Engineer: The target is a HEPN domain protein from Methanobrevibacter: MGFDWNKFYDVGIFLLDYSDKEEYQRSGIGRLYYACFGESRLYYEKAFLSVLPSKDSHSILIATLENSIYEEEQELGEYLHKLRNSRNRADYGVKLKRYDVNNSRNNAKLILKLLDEFYRNPVRPI

The starting nanobody, numbered sequentially along its chain, is: QVQLQESGGGLVQAGGSLRLSCAASGSSLNLKHVGWYRQAPGKQREFVAISVSGAEGYAGSVKGRFTISRDNAKNTVYLQMNSLEPEDTAVYYCNVRNKGRRYWGQGTQVTVSA

Predicted structure:
């Protein structure tokens, strides 16, 4: 059993709630994204029976999910894509937008909820 | 609108090779996300390979044997399939994403005999 990426979700929420200062908001978004990326990668490896490449793993994960034949995986990929865009702005952008913070909370929660549902009710046929 | 046409399928003996082609046509083509999928009889369509702006991902069962590539000047995607096994028998579909929409070809049959 490896690192529990859900612990990064808890850290992310804590940072967003602790302070409205940009350094906490930007860092919080970063943790939310890595929580969701880590859990989505674990799902991908089991569902696609494949390991992500060491280069461009984020882009490959998102694109593969977005292009899935299963609508549930497409939805996961789309939300992960939106969250990655918010993380990119939080990491590299000159200005952090209020909707990036709000959307990051909502998208991260939804992504982890979707993944939990996928484990309980598999998307792919048995 | 994008139209995809696969070709290059056929019958090959185990250990052999095939090269599939997928020609894309249509207006305003910008093919950043291209991929190959396959569907064996009685199974669901499954992921084979994807190319995203030059990065490549492969299903574990084909890694090291299959190579995705593309020629942007010809709007064509390729799948080089080496060391073919009977388990690779399937209809192979190309897939592209253009301006937020996904397009599928009609497929090309690959049959690998023992």
């Amino acid at each position: 059993m490896g690192f529990d990426w859900n612990k990064f979700y808890d850290v992310g929420i804590f940072l967003l709630d602790y302070s409205d200062k940009e350094e906490y908001q930007r860092s919080g978004i970063g943790r939310l994204y890595y929580a969701c990326f880590g859990e989505s990668r674990l799902y991908y490896e089991k569902a696609f029976l494949s390991v992500l490449p060491s280069k461009d793993s984020h882009s490959i994960l998102i694109a593969t999910l977005e292009n899935s034949i299963y609508e549930e995986e497409q939805e996961l990929g789309e939300y992960l894509h939106k969250l990655r865009n918010s993380r990119n702005r939080a990491d590299y952008g000159v200005k952090l937008k209020r909707y990036d913070v709000n959307n990051s909370r909502n998208n991260a929660k939804l992504i982890l909820k979707l993944l939990d549902e996928f484990y309980r009710n598999p998307v792919r046929p048995i | 609108q994008v139209q995809l046409q696969e070709s290059g399928g056929g019958l090959v003996q185990a250990g052999g090779s095939l090269r599939l082609s997928c020609a894309a046509s249509g207006s305003s083509l910008n093919l950043k996300h291209v991929g190959w999928y396959r569907q064996a009889p009685g199974k669901q369509r499954e992921f084979v390979a994807i190319s995203v702006s030059g990065a490549e991902g492969y299903a574990g069962s084909v890694k090291g044997r299959f190579t995705i590539s593309r020629d942007n000047a010809k709007n064509t995607v390729y799948l080089q399939m080496n060391s073919l096994e009977p388990e690779d028998t399937a209809v192979y579909y190309c897939n592209v994403r253009n301006k937020g929409r996904r397009y599928w070809g009609q497929g090309t049959q690959v049959t690998v005999s023992a």

Analyst: All the structures and binding effects here are computed, not measured.

Engineer: Take Ala55 to Tyr and Gly57 to Trp in CDR2, with Arg97 to His and Arg102 to Ser in CDR3. Is that a predicted downgrade from the starting template?

Analyst: Ala55 rests on target Asp56 and Ile60, and Gly57 grazes Ile60. Arg97 forms a salt bridge with target Glu66, while Arg102 hydrogen-bonds to target Glu66, Ser68 and Gln74. Yes, a predicted downgrade, with no reliable pose. Crowding in CDR2 or lost polar contacts could be responsible.

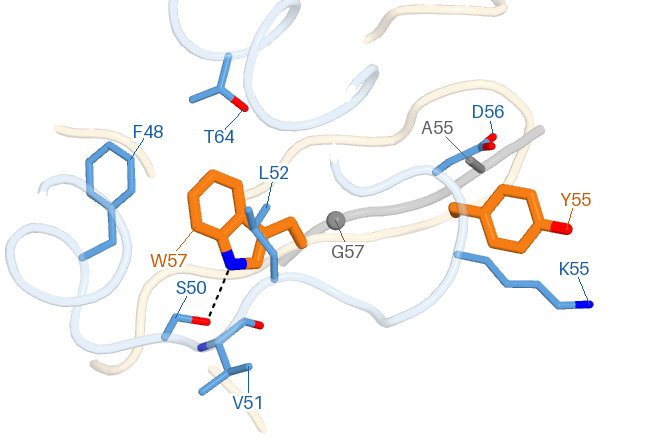
Gly57 to Trp and Ala55 to Tyr near target Val51, Asp56 and Thr64, with old side chains gray, new ones orange and target residues blue. Here and below, any dashes link polar atoms that lie close in one sampled model; only those that persist from model to model count as bonds in the text.

Engineer: My colleague thinks Asn95 to Leu with Arg102 to Trp binds more poorly. Do the predictions agree?

Analyst: Asn95 brushes target Asn67, which Arg102 also leans on. They agree: it is far worse, and no convincing pose emerges. Hydrophobic replacements probably suit this polar patch badly.

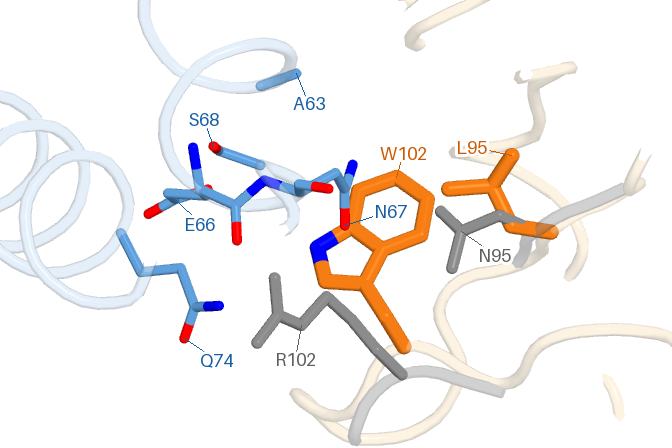
Arg102 to Trp and Asn95 to Leu, overlaid on the template's pose, by target Glu66, Asn67 and Gln74.

Engineer: Classify the predicted effect of Glu56 to Ala with Arg97 to Pro.

Analyst: Glu56 only skims target Pro53 and Ile60, and Arg97 holds the salt bridge. Predicted binding is increased, making this the template. Ala56 skims the same residues, while Pro97 and the binder's Ile50 now pack against target Asn67. The salt bridge is dispensable, and closer packing around Asn67 may compensate.

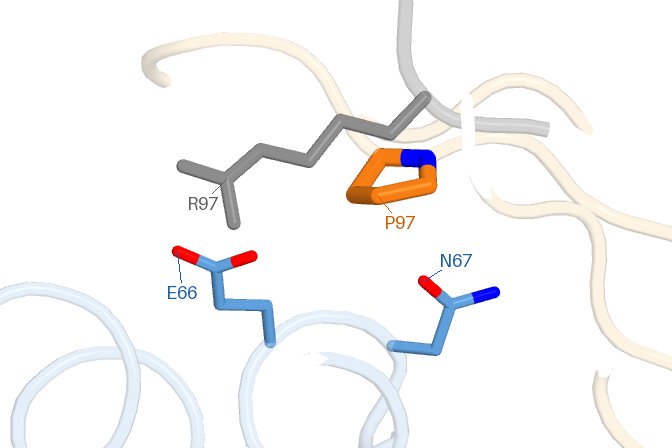
Arg97 to Pro by target Glu66 and Asn67, with the old binder overlaid on the new pose.

Engineer: How does modelled binding shift, if at all, with His33 to Asn in CDR1 and Pro97 to Gln?

Analyst: His33 lies against target Ala63, and Pro97 against Asn67. It shifts upward, and both edits carry forward. Asn33 keeps Ala63 and hydrogen-bonds to target Glu66 and, through its own backbone, to Asn67. Gln97 makes little contact, so those bonds are the likelier explanation, though neither edit appears alone.

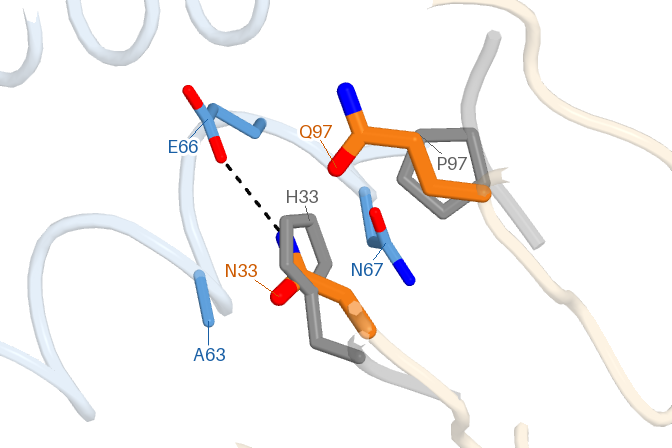
His33 to Asn and Pro97 to Gln beside target Ala63, Glu66 and Asn67.

Engineer: Should Asn33 to Leu with Tyr58 to Pro be considered a downgrade?

Analyst: Asn33 makes those two bonds, and Tyr58's backbone bonds to target Ser50. Yes, a large predicted downgrade, without a dependable pose. Proline lacks an amide hydrogen and restricts the backbone, so it may disrupt the Ser50 contact. Leucine's share is unclear.

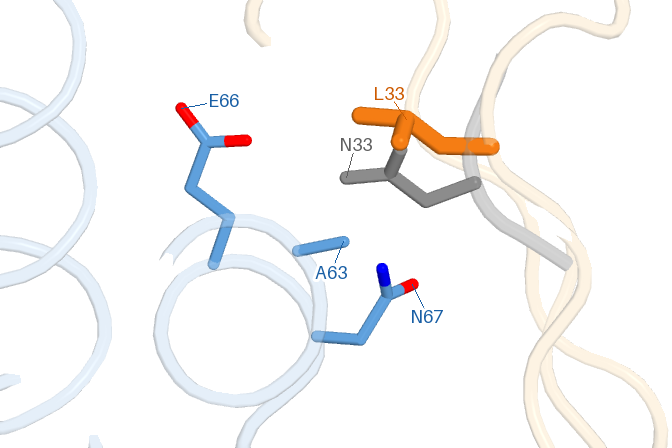
Asn33 to Leu near target Ala63, Glu66 and Asn67.

Engineer: Is my colleague right to expect poorer binding from Gly35 to Arg, Ala56 to Leu, Asn95 to Tyr and Arg102 to Lys?

Analyst: Gly35 has no lasting contact and Ala56 very little. Asn95 now hydrogen-bonds to target Asn67, and Arg102 to Glu66 and Gln74. Yes, predicted binding is much poorer, and the pose is uncertain. Three edits add bulk, which may not fit.

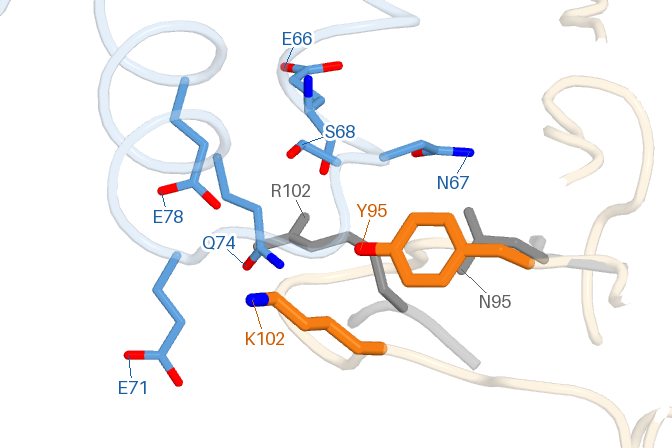
Arg102 to Lys and Asn95 to Tyr, overlaid on the template's pose, near target Glu66, Asn67 and Gln74.

Engineer: How would you classify Ala56 to Glu with Asn95 to Asp?

Analyst: Ala56 sits at the rim by target Pro53 and Ile60, and Asn95 bonds to Asn67. Predicted binding is decreased. Glu56 remains peripheral, but Asp95 loses its target contact, and packing loosens at binder positions 33, 50 and 52. Aspartate lacks asparagine's side-chain hydrogen-bond donor, which may matter here.

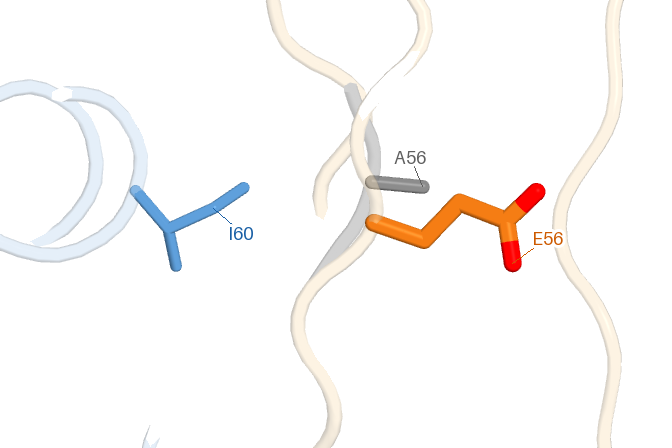
Ala56 to Glu beside target Ile60.

Engineer: Which way does binding move with Lys32 to Tyr and Val34 to Gly?

Analyst: Lys32 has no stable contact, and Val34 just reaches target Asn67. It moves downward in the model. Neither replacement engages the target, and the binder loses packing on target Ala63 and Thr64. Glycine may remove support beneath CDR1.

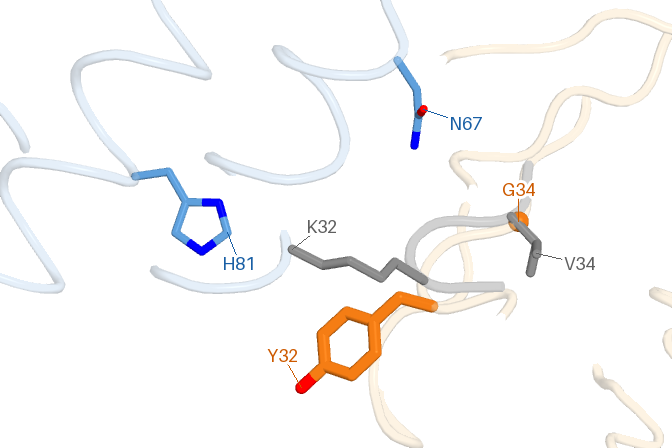
Lys32 to Tyr and Val34 to Gly, with target Asn67 and His81.

Engineer: Are Ile50 to Asp, Ala56 to Gly, Ala59 to Tyr and Arg102 to Tyr a step down together?

Analyst: Ile50 covers target Ala63, Thr64 and Asn67. The alanines make glancing contacts, and Arg102 bonds to target Glu66 and Gln74. Yes, a large predicted step down, with no trustworthy pose. Burying a charge at position 50 is plausibly costly, as is losing Arg102's bonds.

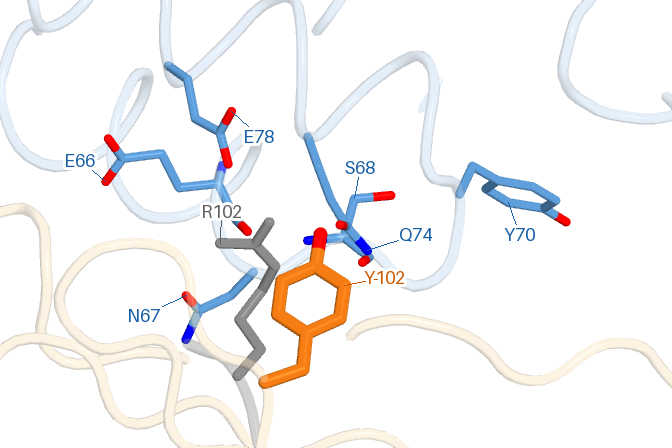
Arg102 to Tyr, overlaid on the template's pose, near target Glu66, Asn67 and Gln74.

Engineer: My colleague expects weaker binding from Lys32 to Tyr, Ala55 to Ser, Gln97 to Tyr and Arg102 to Lys. Your opinion?

Analyst: Lys32 is out of contact, Ala55 rests on target Asp56 and Ile60, Gln97 grazes Glu66 and Asn67, and Arg102 bonds to Glu66 and Gln74. No, it is predicted to bind more strongly, and becomes the template. Ser55 adds a hydrogen bond to target Asp56. Tyr97 spreads across target Glu66, Asn67, Gln74 and Glu78, bonding to Glu78. Lys102 keeps arginine's bonding partners and adds the target's Ser68 backbone, while Tyr32 stays clear. The new hydroxyls and the ring's broad contact probably help, though the credit can't be divided.

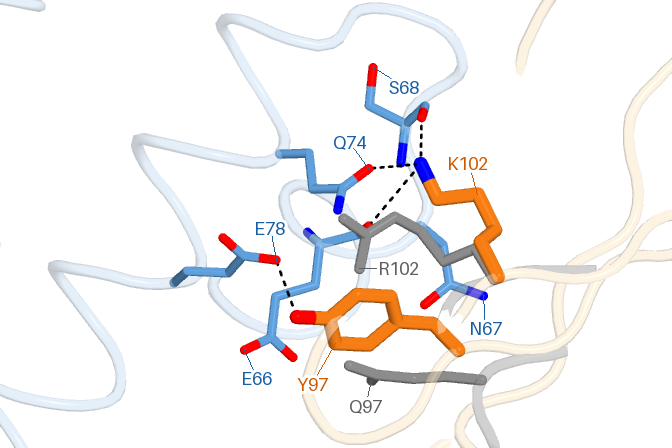
Arg102 to Lys and Gln97 to Tyr among target Glu66, Asn67, Ser68, Gln74 and Glu78.

Engineer: Classify Asn33 to Val, Gly54 to Asp, Ser55 to Ala and Arg101 to Lys.

Analyst: Asn33 bonds to target Glu66 and Asn67, and Ser55 to Asp56. The other two lack steady contacts. Predicted binding is essentially unchanged, so the template stays. Those bonds vanish and Asp54 approaches the like-charged target Asp56. However, Val33 packs on target Ala63 and Asn67, and Gly100's backbone bonds to target Gln74, perhaps offsetting the losses.

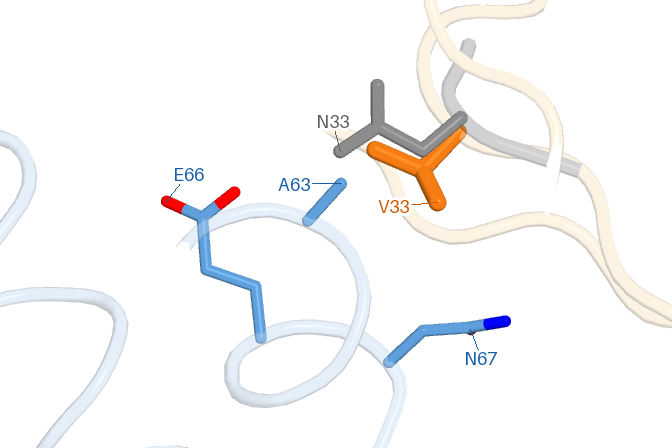
Asn33 to Val beside target Ala63, Glu66 and Asn67.

Engineer: Does binding shift with Ala59 to Gln and Asn95 to Thr?

Analyst: Ala59 brushes target Ser50, and Asn95 bonds to both the backbone and side chain of target Asn67. The prediction shifts downward. Gln59 gains packing on target Phe48, but Thr95 loses contact, and the binder's Asn33 and Ile50 also let go of Asn67. That hold seems to outweigh the gains near Phe48.

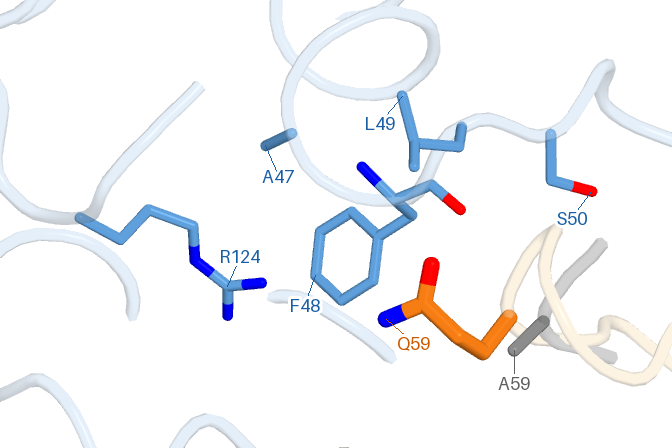
Ala59 to Gln near target Phe48, Leu49 and Ser50.

Engineer: Would Val34 to Gly, Ser55 to Ile, Ala59 to Pro and Gly100 to His count as a downgrade?

Analyst: Ser55 bonds to target Asp56. Val34 lightly touches target Asn67, Ala59 Ser50, and Gly100 Gln74 and Glu78. Yes, a severe one in the model, which settles on no clear pose. Isoleucine may crowd Asp56, and the other edits could distort the backbone.

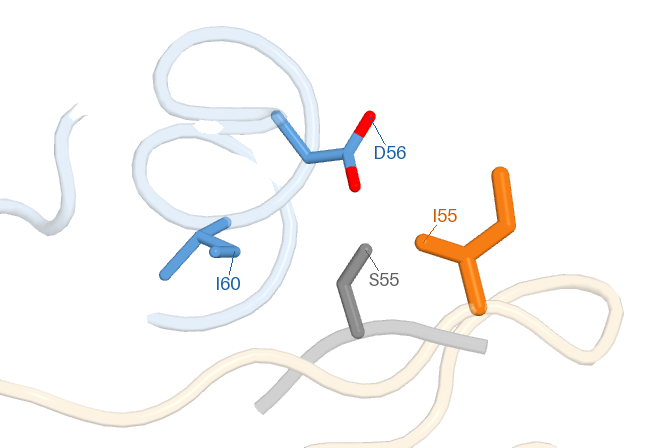
Ser55 to Ile by target Asp56 and Ile60.

Engineer: Does Ser55 to Asp with Ala56 to Ile bind more poorly, as my colleague suspects?

Analyst: Ser55 sits against target Asp56 and Ile60, with Ala56 at the edge. Yes, predicted binding is far poorer. Asp55 gains a bond to target Ser59 but presses its negative charge against target Asp56, while Ile56 hardly touches Ile60. Repulsion is the likely cost, perhaps because position 55 packs there directly, unlike 54.

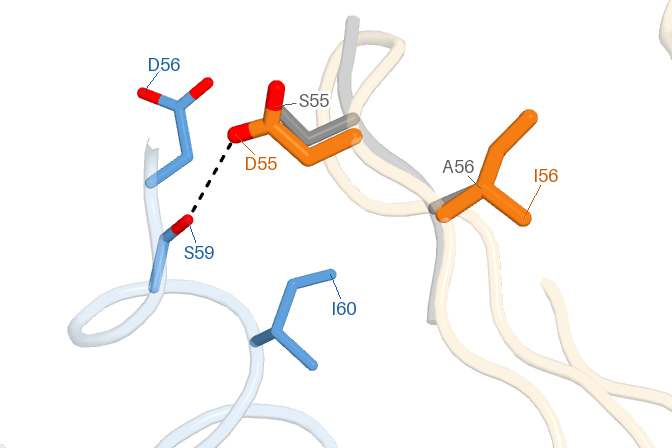
Ser55 to Asp and Ala56 to Ile near target Asp56, Ser59 and Ile60.

Engineer: What class of effect comes from Val52 to Ile, Ser55 to Met, Tyr97 to His and Gly100 to Lys?

Analyst: Val52 packs on target Ser59, Ile60 and Ala63, and Ser55 bonds to Asp56. Tyr97 bonds to target Glu78, which Gly100 skims. Predicted binding is greatly decreased, with no credible pose. Larger CDR2 residues may overfill the space, and histidine lacks tyrosine's reach.

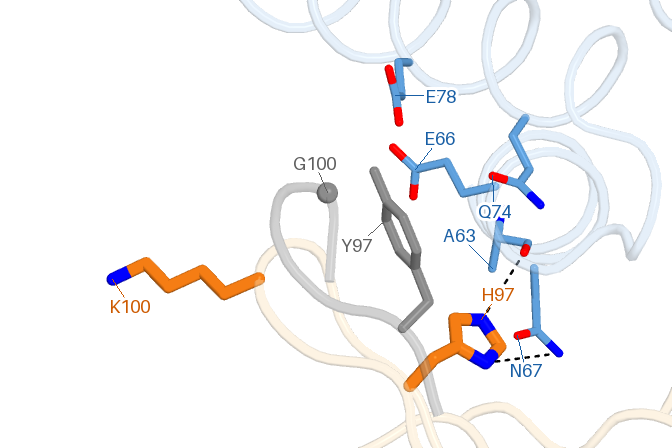
Tyr97 to His and Gly100 to Lys near target Glu66, Asn67, Gln74 and Glu78.

Engineer: Is there any shift with Asn33 to Ser and Gly57 to Ala?

Analyst: Asn33 contacts target Ala63, Glu66 and Asn67, and Gly57 grazes Ile60. Predicted binding doesn't appreciably shift, and the template stands. Ser33 hydrogen-bonds to target Asn67, and Ala57 makes only faint contacts. Position 33 apparently accepts several compact side chains.

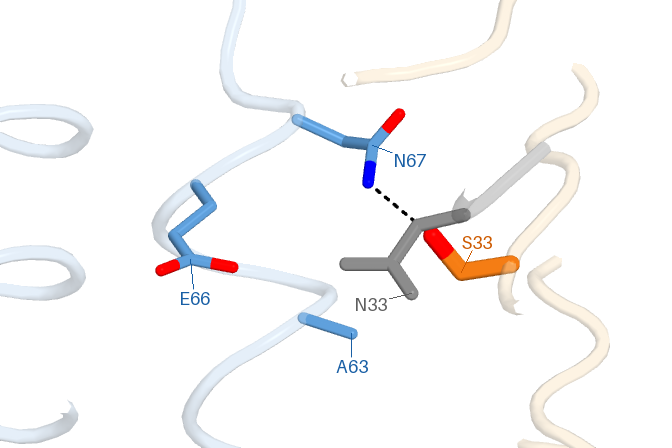
Asn33 to Ser beside target Ala63, Glu66 and Asn67.

Engineer: Should Tyr58 to Asp with Gly100 to Arg be considered a downgrade?

Analyst: Tyr58 bonds through its backbone to target Ser50, and Gly100 skims Gln74 and Glu78. Yes, a large predicted downgrade. Asp58 keeps that bond, Arg100 finds no steady partner, and the binder loses contacts with target Ala63 and Asn67. The contacts don't fully explain so large a drop.

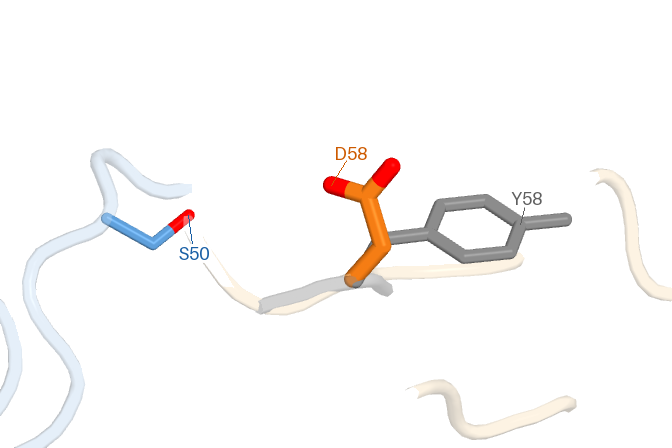
Tyr58 to Asp beside target Ser50.

Engineer: Which design is best overall?

Analyst: The mutant carrying Tyr32, Asn33, Ser55, Ala56, Tyr97 and Lys102 is predicted to bind far better than the start, with a confidently modelled interface: QVQLQESGGGLVQAGGSLRLSCAASGSSLNLYNVGWYRQAPGKQREFVAISVSGSAGYAGSVKGRFTISRDNAKNTVYLQMNSLEPEDTAVYYCNVYNKGRKYWGQGTQVTVSA

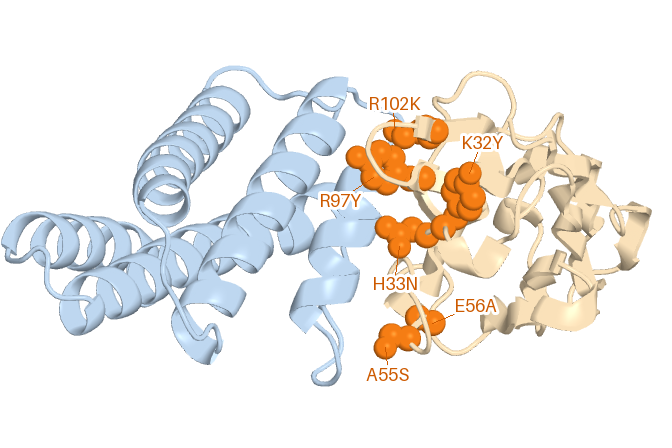
The final complex, with the target pale blue, the binder pale orange and side chains that differ from the start as orange spheres.

Engineer: What does this target want from a binder?

Analyst: The predictions favor surrounding target Asn67 and its polar neighbors with Asn95, a compact residue at 33, Tyr97 reaching target Glu78, and lysine or arginine at 102. They favor hydrophobic Ile50 and Val52 against the helix around target Ala63, and serine or alanine at 55 beside target Asp56.

The binder's Tyr58 and Gly60 supply backbone bonds to target Ser50 and Leu49. In the framework, Phe47 covers target Phe48 and Thr64, while Tyr37, Arg45 and Trp104 meet target Ile69.

Though the evidence comes from combined edits, the predictions argue against bulk or negative charge at 55, aromatics at 102, glycine at 34, and replacing Asn95, Tyr58 or Gly100.